# Fitting a nanobody to a bacterial BIG2 domain

An aspartate sits in a loop of this target, a BIG2 domain-containing protein from a Deltaproteobacteria bacterium, with greasy side chains and an arginine for neighbours. We follow a 113-residue nanobody through rounds of changes at that site. All structures and outcomes here come from a computer's assessment of the interface, and none is measured.

Target sequence: MVPTLLWLALSGLAGCGDNEPPAPDRIALAPSILRVAAGASLEVAASYVGVDHTLTAATDVTWSIGDAVIAMVTPGAAGHATIRGIDAGTTTVTVAGQGIADAFTVTVTGP

Starting nanobody: DVQLQASGGGSVQAGGSLRLSCVASQNVSSFIALGWYRQVPGSQRERVALILGDNIVYAGSVEGRFTISRDNAKNSIYLQMNNLKPEDSAVYYCRALDDREYWGQGTQVTVSS

Predicted complex (target, then binder):
């Protein structure tokens, strides 16, 4: 029931001493287009985007890949990762942190 | 620079077997990926078998009939091809991947019905 869920959310806001900052709205990657040749690498950086459209470095994210035969992801410095193309095709990289997760298409081009 | 030399192709009747070999100029254990690919004229090169870390992946059309293997002492990878079918006819290429991608010269496999 929508009113019951709203009631619980309002109850959670009132009188709680353990306030947490609001979760970011989404994760963005730079570059936003993830295209890499087979055998090549692409460096990526993650940012959180707030509802106010501000960007902050996403230093606490985790990375996972959908199909390791197509591409690999290797986390580097906080908020950064390297995507390596293995074989031509498409897969997704999932980036998660602060209670949200977003998936991004990775395209690996063939020789 | 890495060199790959593929051999073992030839002509065989359907139902027959062939073994492809690929010798690398450096230790094959150092590569992220090692594999066999094939290409027929007018088509893109397709993956046949791939060693990726501890995992082996086969194309569905060859699973149960083809076996990829590695011999680190001989710096070689192999493709054992059993129960060959006319649709297996192609040029077969070996591939190695580290920071760069390396391909062998092709070896022709022709399967007669």
């Amino acid at each position: 029931m929508v009113p019951t869920l709203l009631w619980l959310a309002l109850s959670g806001l009132a009188g709680c001493g353990d306030n947490e900052p609001p979760a970011p709205d989404r994760i963005a990657l730079a570059p936003s287009i993830l295209r890499v040749a087979a055998g090549a690498s692409l460096e990526v950086a993650a940012s959180y985007v707030g509802v106010d459209h501000t960007l902050t470095a996403a230093t606490d994210v985790t990375w996972s890949i959908g199909d390791a035969v197509i591409a690999m992801v290797t986390p580097g410095a906080a908020g950064h990762a390297t995507i390596r193309g293995i074989d031509a095709g498409t897969t997704t990289v999932t980036v998660a942190g602060q209670g949200i997760a977003d998936a991004f298409t990775v395209t690996v081009t063939g020789p | 620079d890495v060199q790959l030399q593929a051999s073992g192709g030839g002509s065989v009747q359907a139902g027959g077997s062939l073994r492809l070999s690929c010798v690398a100029s450096q230790n094959v254990s150092s590569f992220i990926a090692l594999g066999w690919y094939r290409q027929v004229p007018g088509s893109q090169r397709e993956r046949v078998a791939l060693i990726l870390g501890d995992n082996i992946v086969y194309a569905g059309s060859v699973e149960g009939r083809f076996t990829i293997s590695r011999d680190n002492a001989k710096n070689s990878i192999y493709l054992q091809m059993n129960n060959l079918k006319p649709e297996d006819s192609a040029v077969y290429y070996c591939r190695a991947l580290d920071d760069r991608e390396y391909w062998g010269q092709g070896t022709q496999v022709t399967v007669s019905s």

Numbering runs straight along each chain, without an antibody scheme. The target contributes Gly39, Ala40, Met72, Arg84 and Gly85 from its strands, and Ala38, Ala68, Val69, Ile86, Asp87 and Pro111 from its loops.

At the start, the nanobody's framework residues Tyr37 and Arg47 meet that aspartate, Asp87, with a hydrogen bond and a salt bridge respectively. Of the binding loops, CDR1 sets Ile32 against target Met72, while CDR2 rests Leu52 on Ala68 and Val57 on Val69. CDR3 reaches Asp87 through Arg95, Gly39 through Leu97, and Arg84 through the backbone of Asp98. This design is the first baseline, meaning the best so far. Each round modifies the baseline and is compared with it, and all changes are to the nanobody.

Round 1. Ile32→Gln + Arg95→Phe + Leu97→Val makes predicted binding much weaker. The variant has no reliable docked position, so only the old contacts can guide us. Phenylalanine cannot reproduce Arg95's salt bridge to target Asp87 or its hydrogen bond to the Ile86 backbone. Glutamine also puts a polar group where Ile32 meets Met72, and valine shortens the reach toward Gly39. The baseline stays.

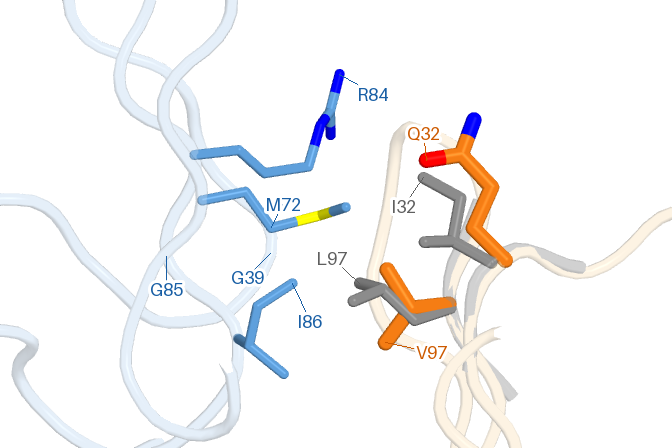
Ile32→Gln and Leu97→Val laid onto the baseline pose near Gly39, Met72 and Ile86, with old side chains gray, new ones orange and target residues blue. Only one of the repeated predictions is pictured each time, with dashes for its possible hydrogen bonds; some don't hold up in repeat predictions, and the text doesn't count them.

Round 2. Ile32→Phe + Asn55→Lys + Asp99→Gly ranks far higher and becomes the baseline. Phe32 lies against target Arg84 and Ile86, where isoleucine met Met72. Gly99 forms a backbone-to-backbone hydrogen bond with Gly39, which the aspartate only grazed. In CDR2, Leu52 gains Met72 and Ile86 and Leu50 gains Val69, though Asp98 loses its bond to Arg84. Position 55 makes no lasting contact before or after. Broader packing and a closer backbone approach plausibly explain the gain, but the credit cannot be divided.

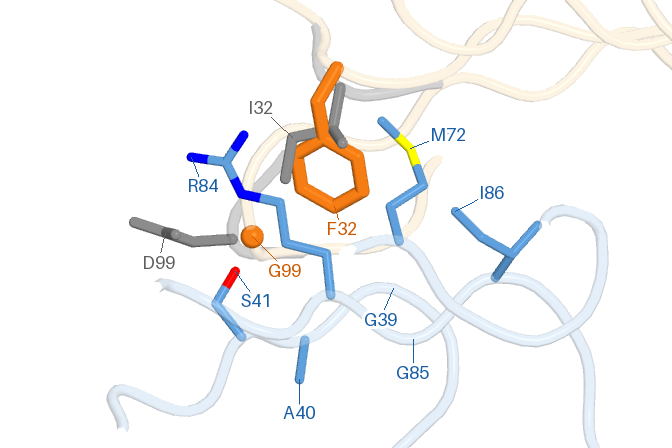
Ile32→Phe and Asp99→Gly near target Gly39, Met72, Arg84 and Ile86, with the old binder laid onto the new pose.

Round 3. With Phe32→Gly + Arg95→His, predicted binding is far weaker. No dependable complex emerges. Glycine removes the ring that covers target Arg84 and Ile86, and histidine, shorter than arginine and usually neutral, is probably a poor partner for Asp87. Either loss could be enough.

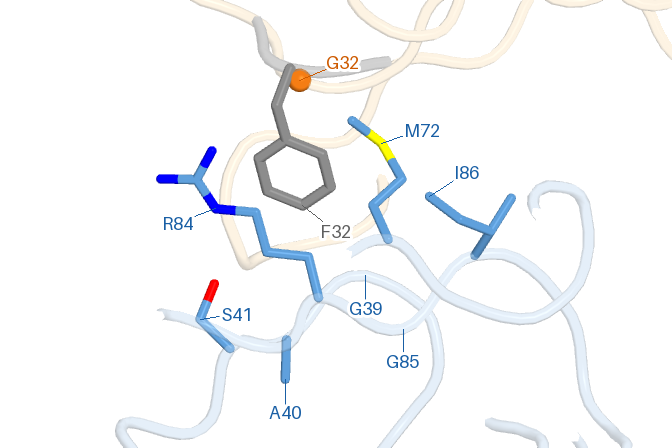
Phe32→Gly laid onto the baseline pose beside target Met72, Arg84 and Ile86.

Round 4. Gly53→Ala + Leu97→Asp ranks much lower. The binder's placement becomes uncertain. Gly53 in CDR2 only brushes target Met72, while Leu97 sits against Gly39 and Ile86. Burying a carboxylate on that uncharged surface, close in sequence to Asp87, is likely costly, although the alanine may contribute too.

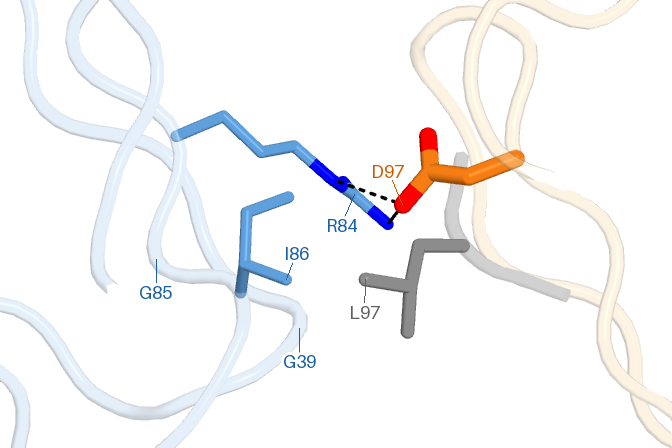
Leu97→Asp beside target Gly39, Gly85 and Ile86.

Round 5. Predicted binding is weaker after Gly53→Tyr + Val57→Leu. Both larger side chains find the target: Tyr53 leans on Met72, and Leu57 adds Ala68 to the existing Val69 contact. Meanwhile the binder's Leu52 loses Met72. The tyrosine may simply be displacing a well-placed neighbour, so added contact need not mean a better fit.

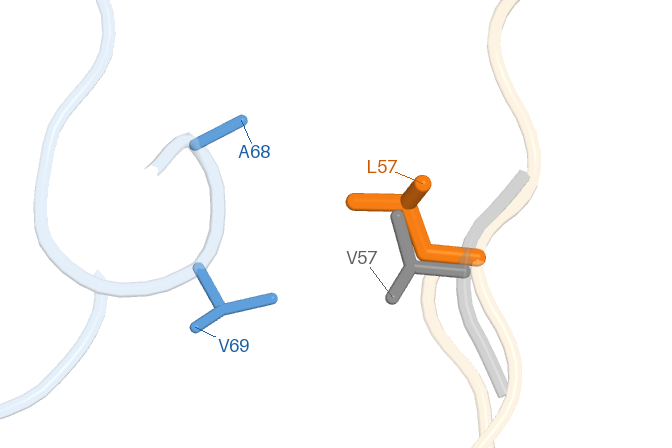
Val57→Leu next to target Ala68 and Val69.

Round 6. Gly99→Leu + Arg100→Asn drops far below the baseline in rank. The model cannot settle on a pose. In the baseline, both CDR3 positions hydrogen-bond through their backbones to the backbone of target Gly39. Any side chain leaves those atoms available in principle, but leucine may crowd the approach or disfavour a bend that glycine allows.

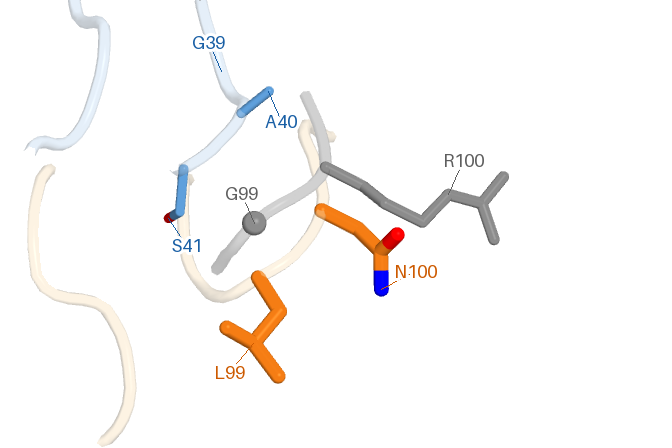
Gly99→Leu and Arg100→Asn near target Gly39, Ala40 and Ser41.

Round 7. For Phe32→Tyr + Leu52→Phe + Gly99→Pro, predicted binding is much weaker. Tyr32 hydrogen-bonds to the target backbone at Gly39, Ala40 and Gly85, but leaves Ile86. Phe52 picks up Val69 as the binder's Leu50 loses it. Proline, rigid and lacking a backbone NH, gives up the bond to Gly39. The new contacts apparently fail to pay for the old ones.

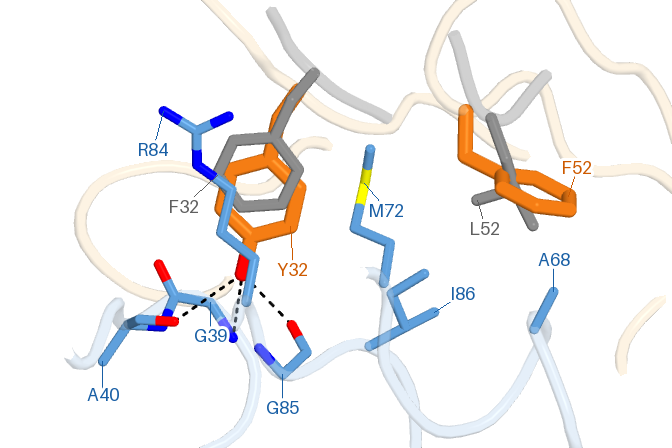
Phe32→Tyr and Leu52→Phe among target Gly39, Ala68, Met72, Gly85 and Ile86.

Round 8. Ala33→Pro + Leu50→Ile + Arg100→Asp also ranks far lower. There is no trustworthy pose to inspect. Ala33 only skims target Ile86, but proline could distort the backbone beside Phe32. Isoleucine reshapes the side chain resting on Val69, and aspartate reverses the charge at a position bonded to Gly39. Their effects cannot be separated.

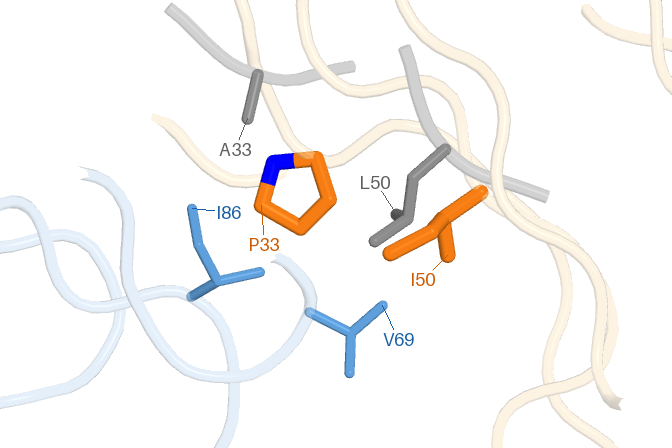
Leu50→Ile and Ala33→Pro with target Val69 and Ile86.

Round 9. Arg95→Asn + Leu97→Arg + Gly99→Ser leaves predicted binding far weaker. Again the docking is unresolved. Asparagine has no charge to offer target Asp87, and serine replaces the glycine bonded to Gly39. An arginine at 97, where leucine covered Gly39 and Ile86, does not rescue the design, perhaps because a salt bridge needs its charge in a precise place.

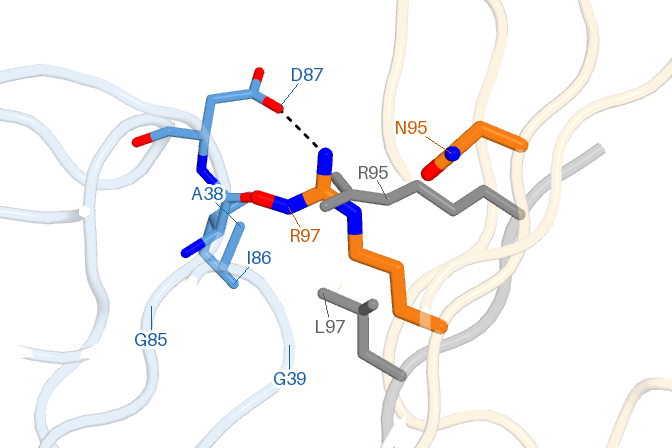
Leu97→Arg and Arg95→Asn near target Gly39, Ile86 and Asp87.

Round 10. The pair Arg95→Thr + Arg100→Leu ranks much lower. It yields no convincing complex. Short, neutral threonine is unlikely to replace Arg95's links to target Ile86 and Asp87, whereas Arg100 binds Gly39 through its backbone. Suspicion therefore falls on position 95, though leucine could disturb the loop as well.

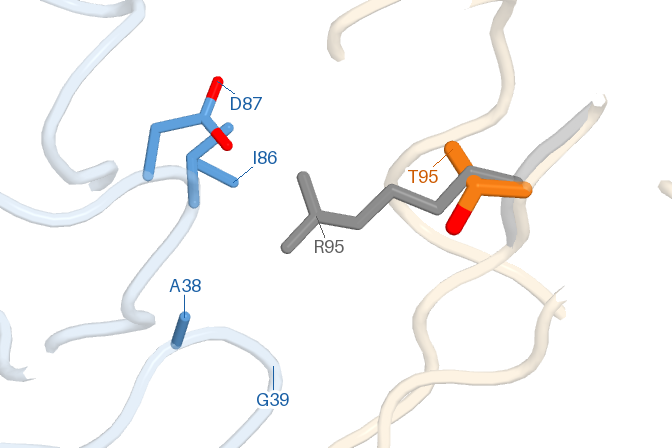
Arg95→Thr laid onto the baseline pose near target Ile86 and Asp87.

Round 11. Predicted binding is much weaker with Leu52→Arg + Leu97→Gln. Both newcomers keep the leucines' packing partners and add hydrogen bonds to the target backbone, Arg52 at Ala68 and Gln97 at Ile86. The binder's Leu50 gains Ile86 while Phe32 loses it. These contacts hardly explain so large a drop; stripping water from polar groups may cost more than the bonds return.

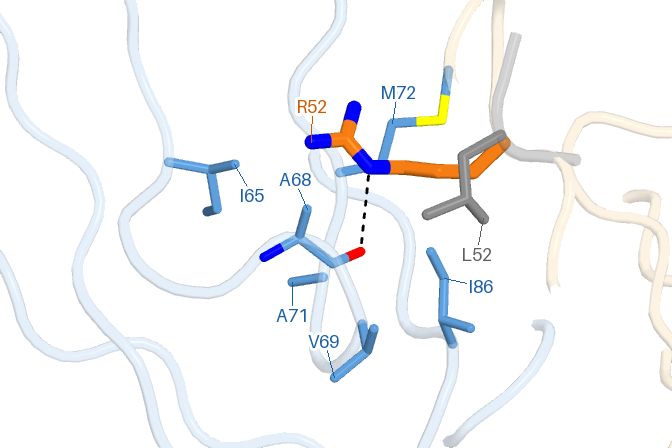
Leu52→Arg beside target Ala68, Val69, Met72 and Ile86.

Round 12. Phe32→Gly + Ala33→Val + Arg100→Lys ranks far beneath the baseline. No stable placement is found. Lysine preserves the charge at 100 and valine adds modest bulk near target Ile86, so the missing ring over Arg84 and Ile86 is the likeliest cause. Unlike round 3, this loss comes with Arg95 intact.

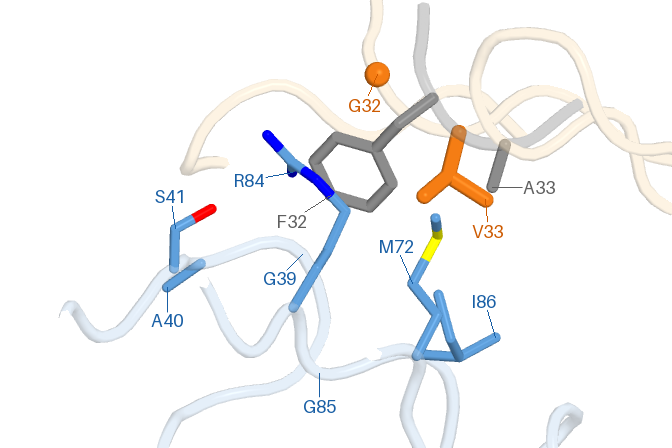
Phe32→Gly and Ala33→Val near target Met72, Arg84 and Ile86.

Round 13. Leu50→Val + Gly99→Arg + Arg100→Asn gives much weaker predicted binding. The shorter Val50 no longer holds target Val69, and positions 99 and 100 both lose their backbone bonds to Gly39. The damage spreads: the binder's Arg95 loses its salt bridge, and its Glu101 settles against Pro111, close to the like charge of Asp87. CDR3 appears to have shifted out of place.

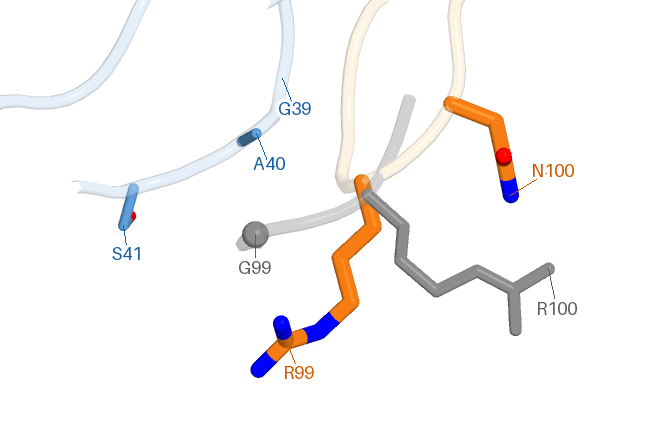
Gly99→Arg and Arg100→Asn by target Gly39, Ala40 and Ser41.

Round 14. Two tyrosines, Phe32→Tyr + Gly99→Tyr, send the design far lower in rank. Tyr32 keeps target Arg84 and Ile86, adds Met72 and hydrogen-bonds to the Gly85 backbone. Tyr99, however, merely grazes Gly39 and Ala40, with the backbone bond gone. Val69 also passes from the binder's Leu50 to Leu52. Position 99 looks the likelier culprit, so tyrosine at 32 remains an open question.

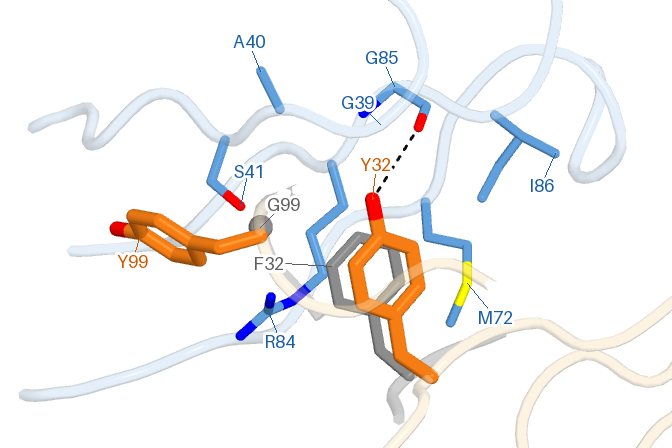
Phe32→Tyr and Gly99→Tyr with target Gly39, Ala40, Arg84, Gly85 and Ile86.

Round 15. With Asp98→Arg + Arg100→Gly, predicted binding is stronger, and both changes join the baseline. Asp98 had no consistent contact, and Arg98 only brushes target Gly39. Gly100 keeps the backbone bond to Gly39, showing that it can form without arginine's side chain. The contacts say little about the gain, though a second glycine may let CDR3 lie more comfortably against the strand.

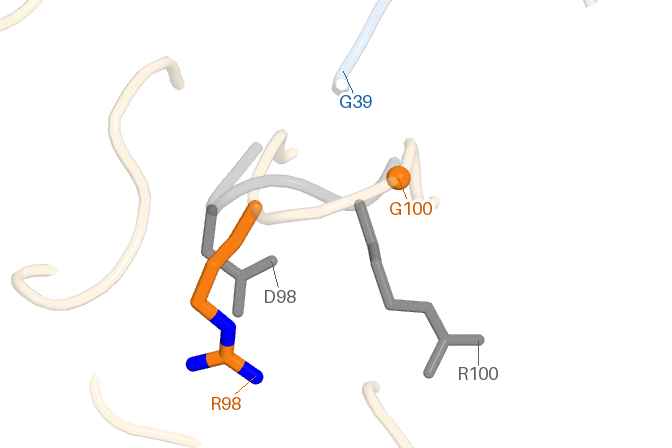
Arg100→Gly and Asp98→Arg next to target Gly39.

Round 16. Gly53→Glu + Leu97→Tyr + Gly99→Thr ranks much lower than the new baseline. Glu53 presses on target Met72, and Tyr97 retains leucine's contacts while bonding to the Ile86 backbone. But Thr99 loses hold of Gly39, as does Phe32, which reaches it in this baseline, and Leu52 slips off Ile86. Extra bulk seems to loosen the surrounding fit.

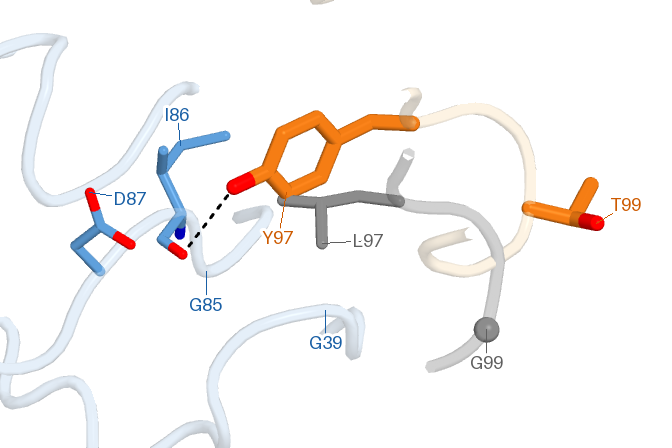
Leu97→Tyr and Gly99→Thr near target Gly39, Ile86 and Asp87.

Round 17. Restoring two starting residues, Phe32→Ile + Gly100→Arg, makes predicted binding far weaker. Phe32 spans target Gly39, Met72, Arg84 and Ile86, whereas isoleucine reaches only Arg84. Arg100 now just skims Gly39, although it formed the backbone bond in the round 2 design. That suggests the bond depends on how the whole binder is seated.

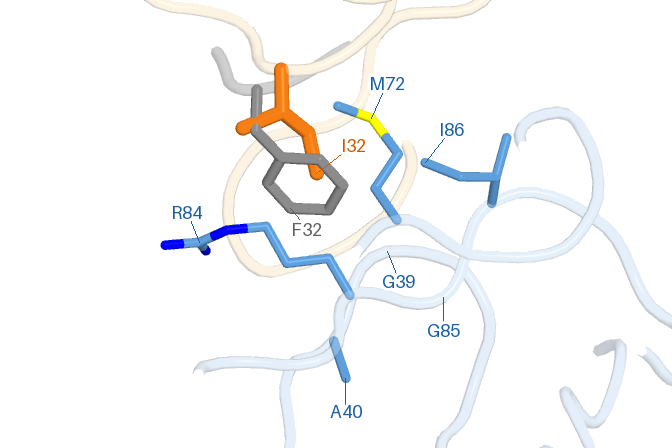
Phe32→Ile among target Gly39, Met72, Arg84 and Ile86.

Round 18. Phe32→Asp + Leu52→Tyr ranks far lower, and the baseline stands. The variant has no credible pose. Aspartate might seem a match for target Arg84, but it cannot cover Met72 and Ile86 as the ring does. Tyrosine may also be too large for Leu52's place among Ala68, Met72 and Ile86.

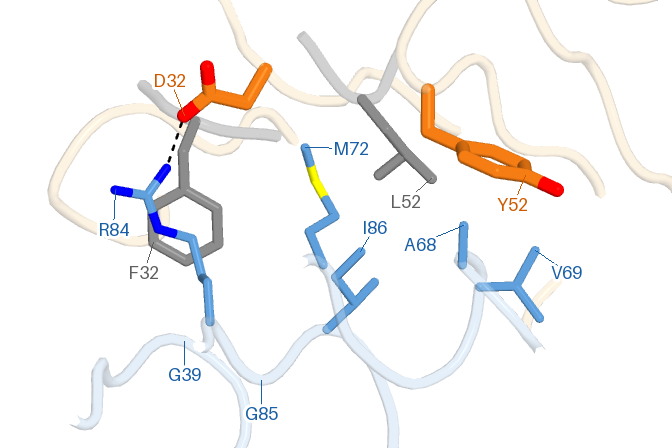
Phe32→Asp and Leu52→Tyr with target Ala68, Met72, Arg84 and Ile86.

The best design overall comes from round 15 and carries Ile32→Phe + Asn55→Lys + Asp98→Arg + Asp99→Gly + Arg100→Gly. It ranks far higher than the start, and its interface is predicted with confidence.

Final nanobody: DVQLQASGGGSVQAGGSLRLSCVASQNVSSFFALGWYRQVPGSQRERVALILGDKIVYAGSVEGRFTISRDNAKNSIYLQMNNLKPEDSAVYYCRALRGGEYWGQGTQVTVSS

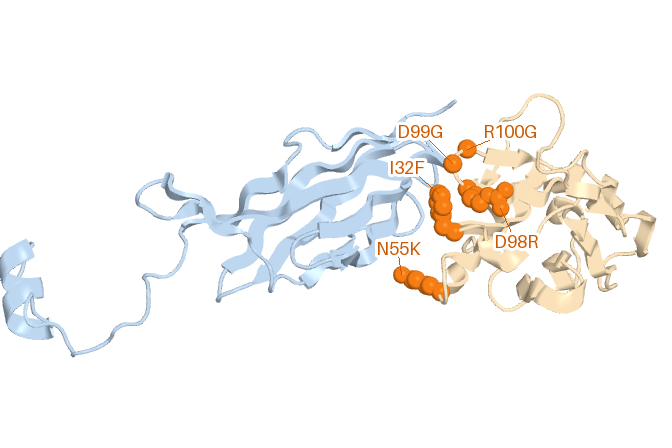
The whole final complex, with the target pale blue, the binder pale orange and side chains that differ from the start as orange spheres.

So what does this target want? Since changes always came in groups, the evidence for any single position is indirect. At target Asp87, the predictions favor long, positive partners and a hydrogen-bond donor: the binder's Arg95, Arg47 and Tyr37. Every variant lacking Arg95 loses its pose, while the other two were never varied.

Across the target's greasy patch, they favor Phe32 over Met72, Arg84 and Ile86, with medium aliphatic side chains around it: Leu50 and Val57 on Val69, Leu52 among Ala68, Met72 and Ile86, and Leu97 on Gly39 and Ile86. Along target Gly39, they favor a close backbone approach, with glycine at 99 and, alongside Arg98, at 100.

The predictions argue against shrinking position 32, putting polar or bulky residues at 52 and 97, and giving 53 or 99 a side chain. Even a new hydrogen bond is a poor bargain in these models when it comes with lost packing or pulls CDR3 away from Gly39.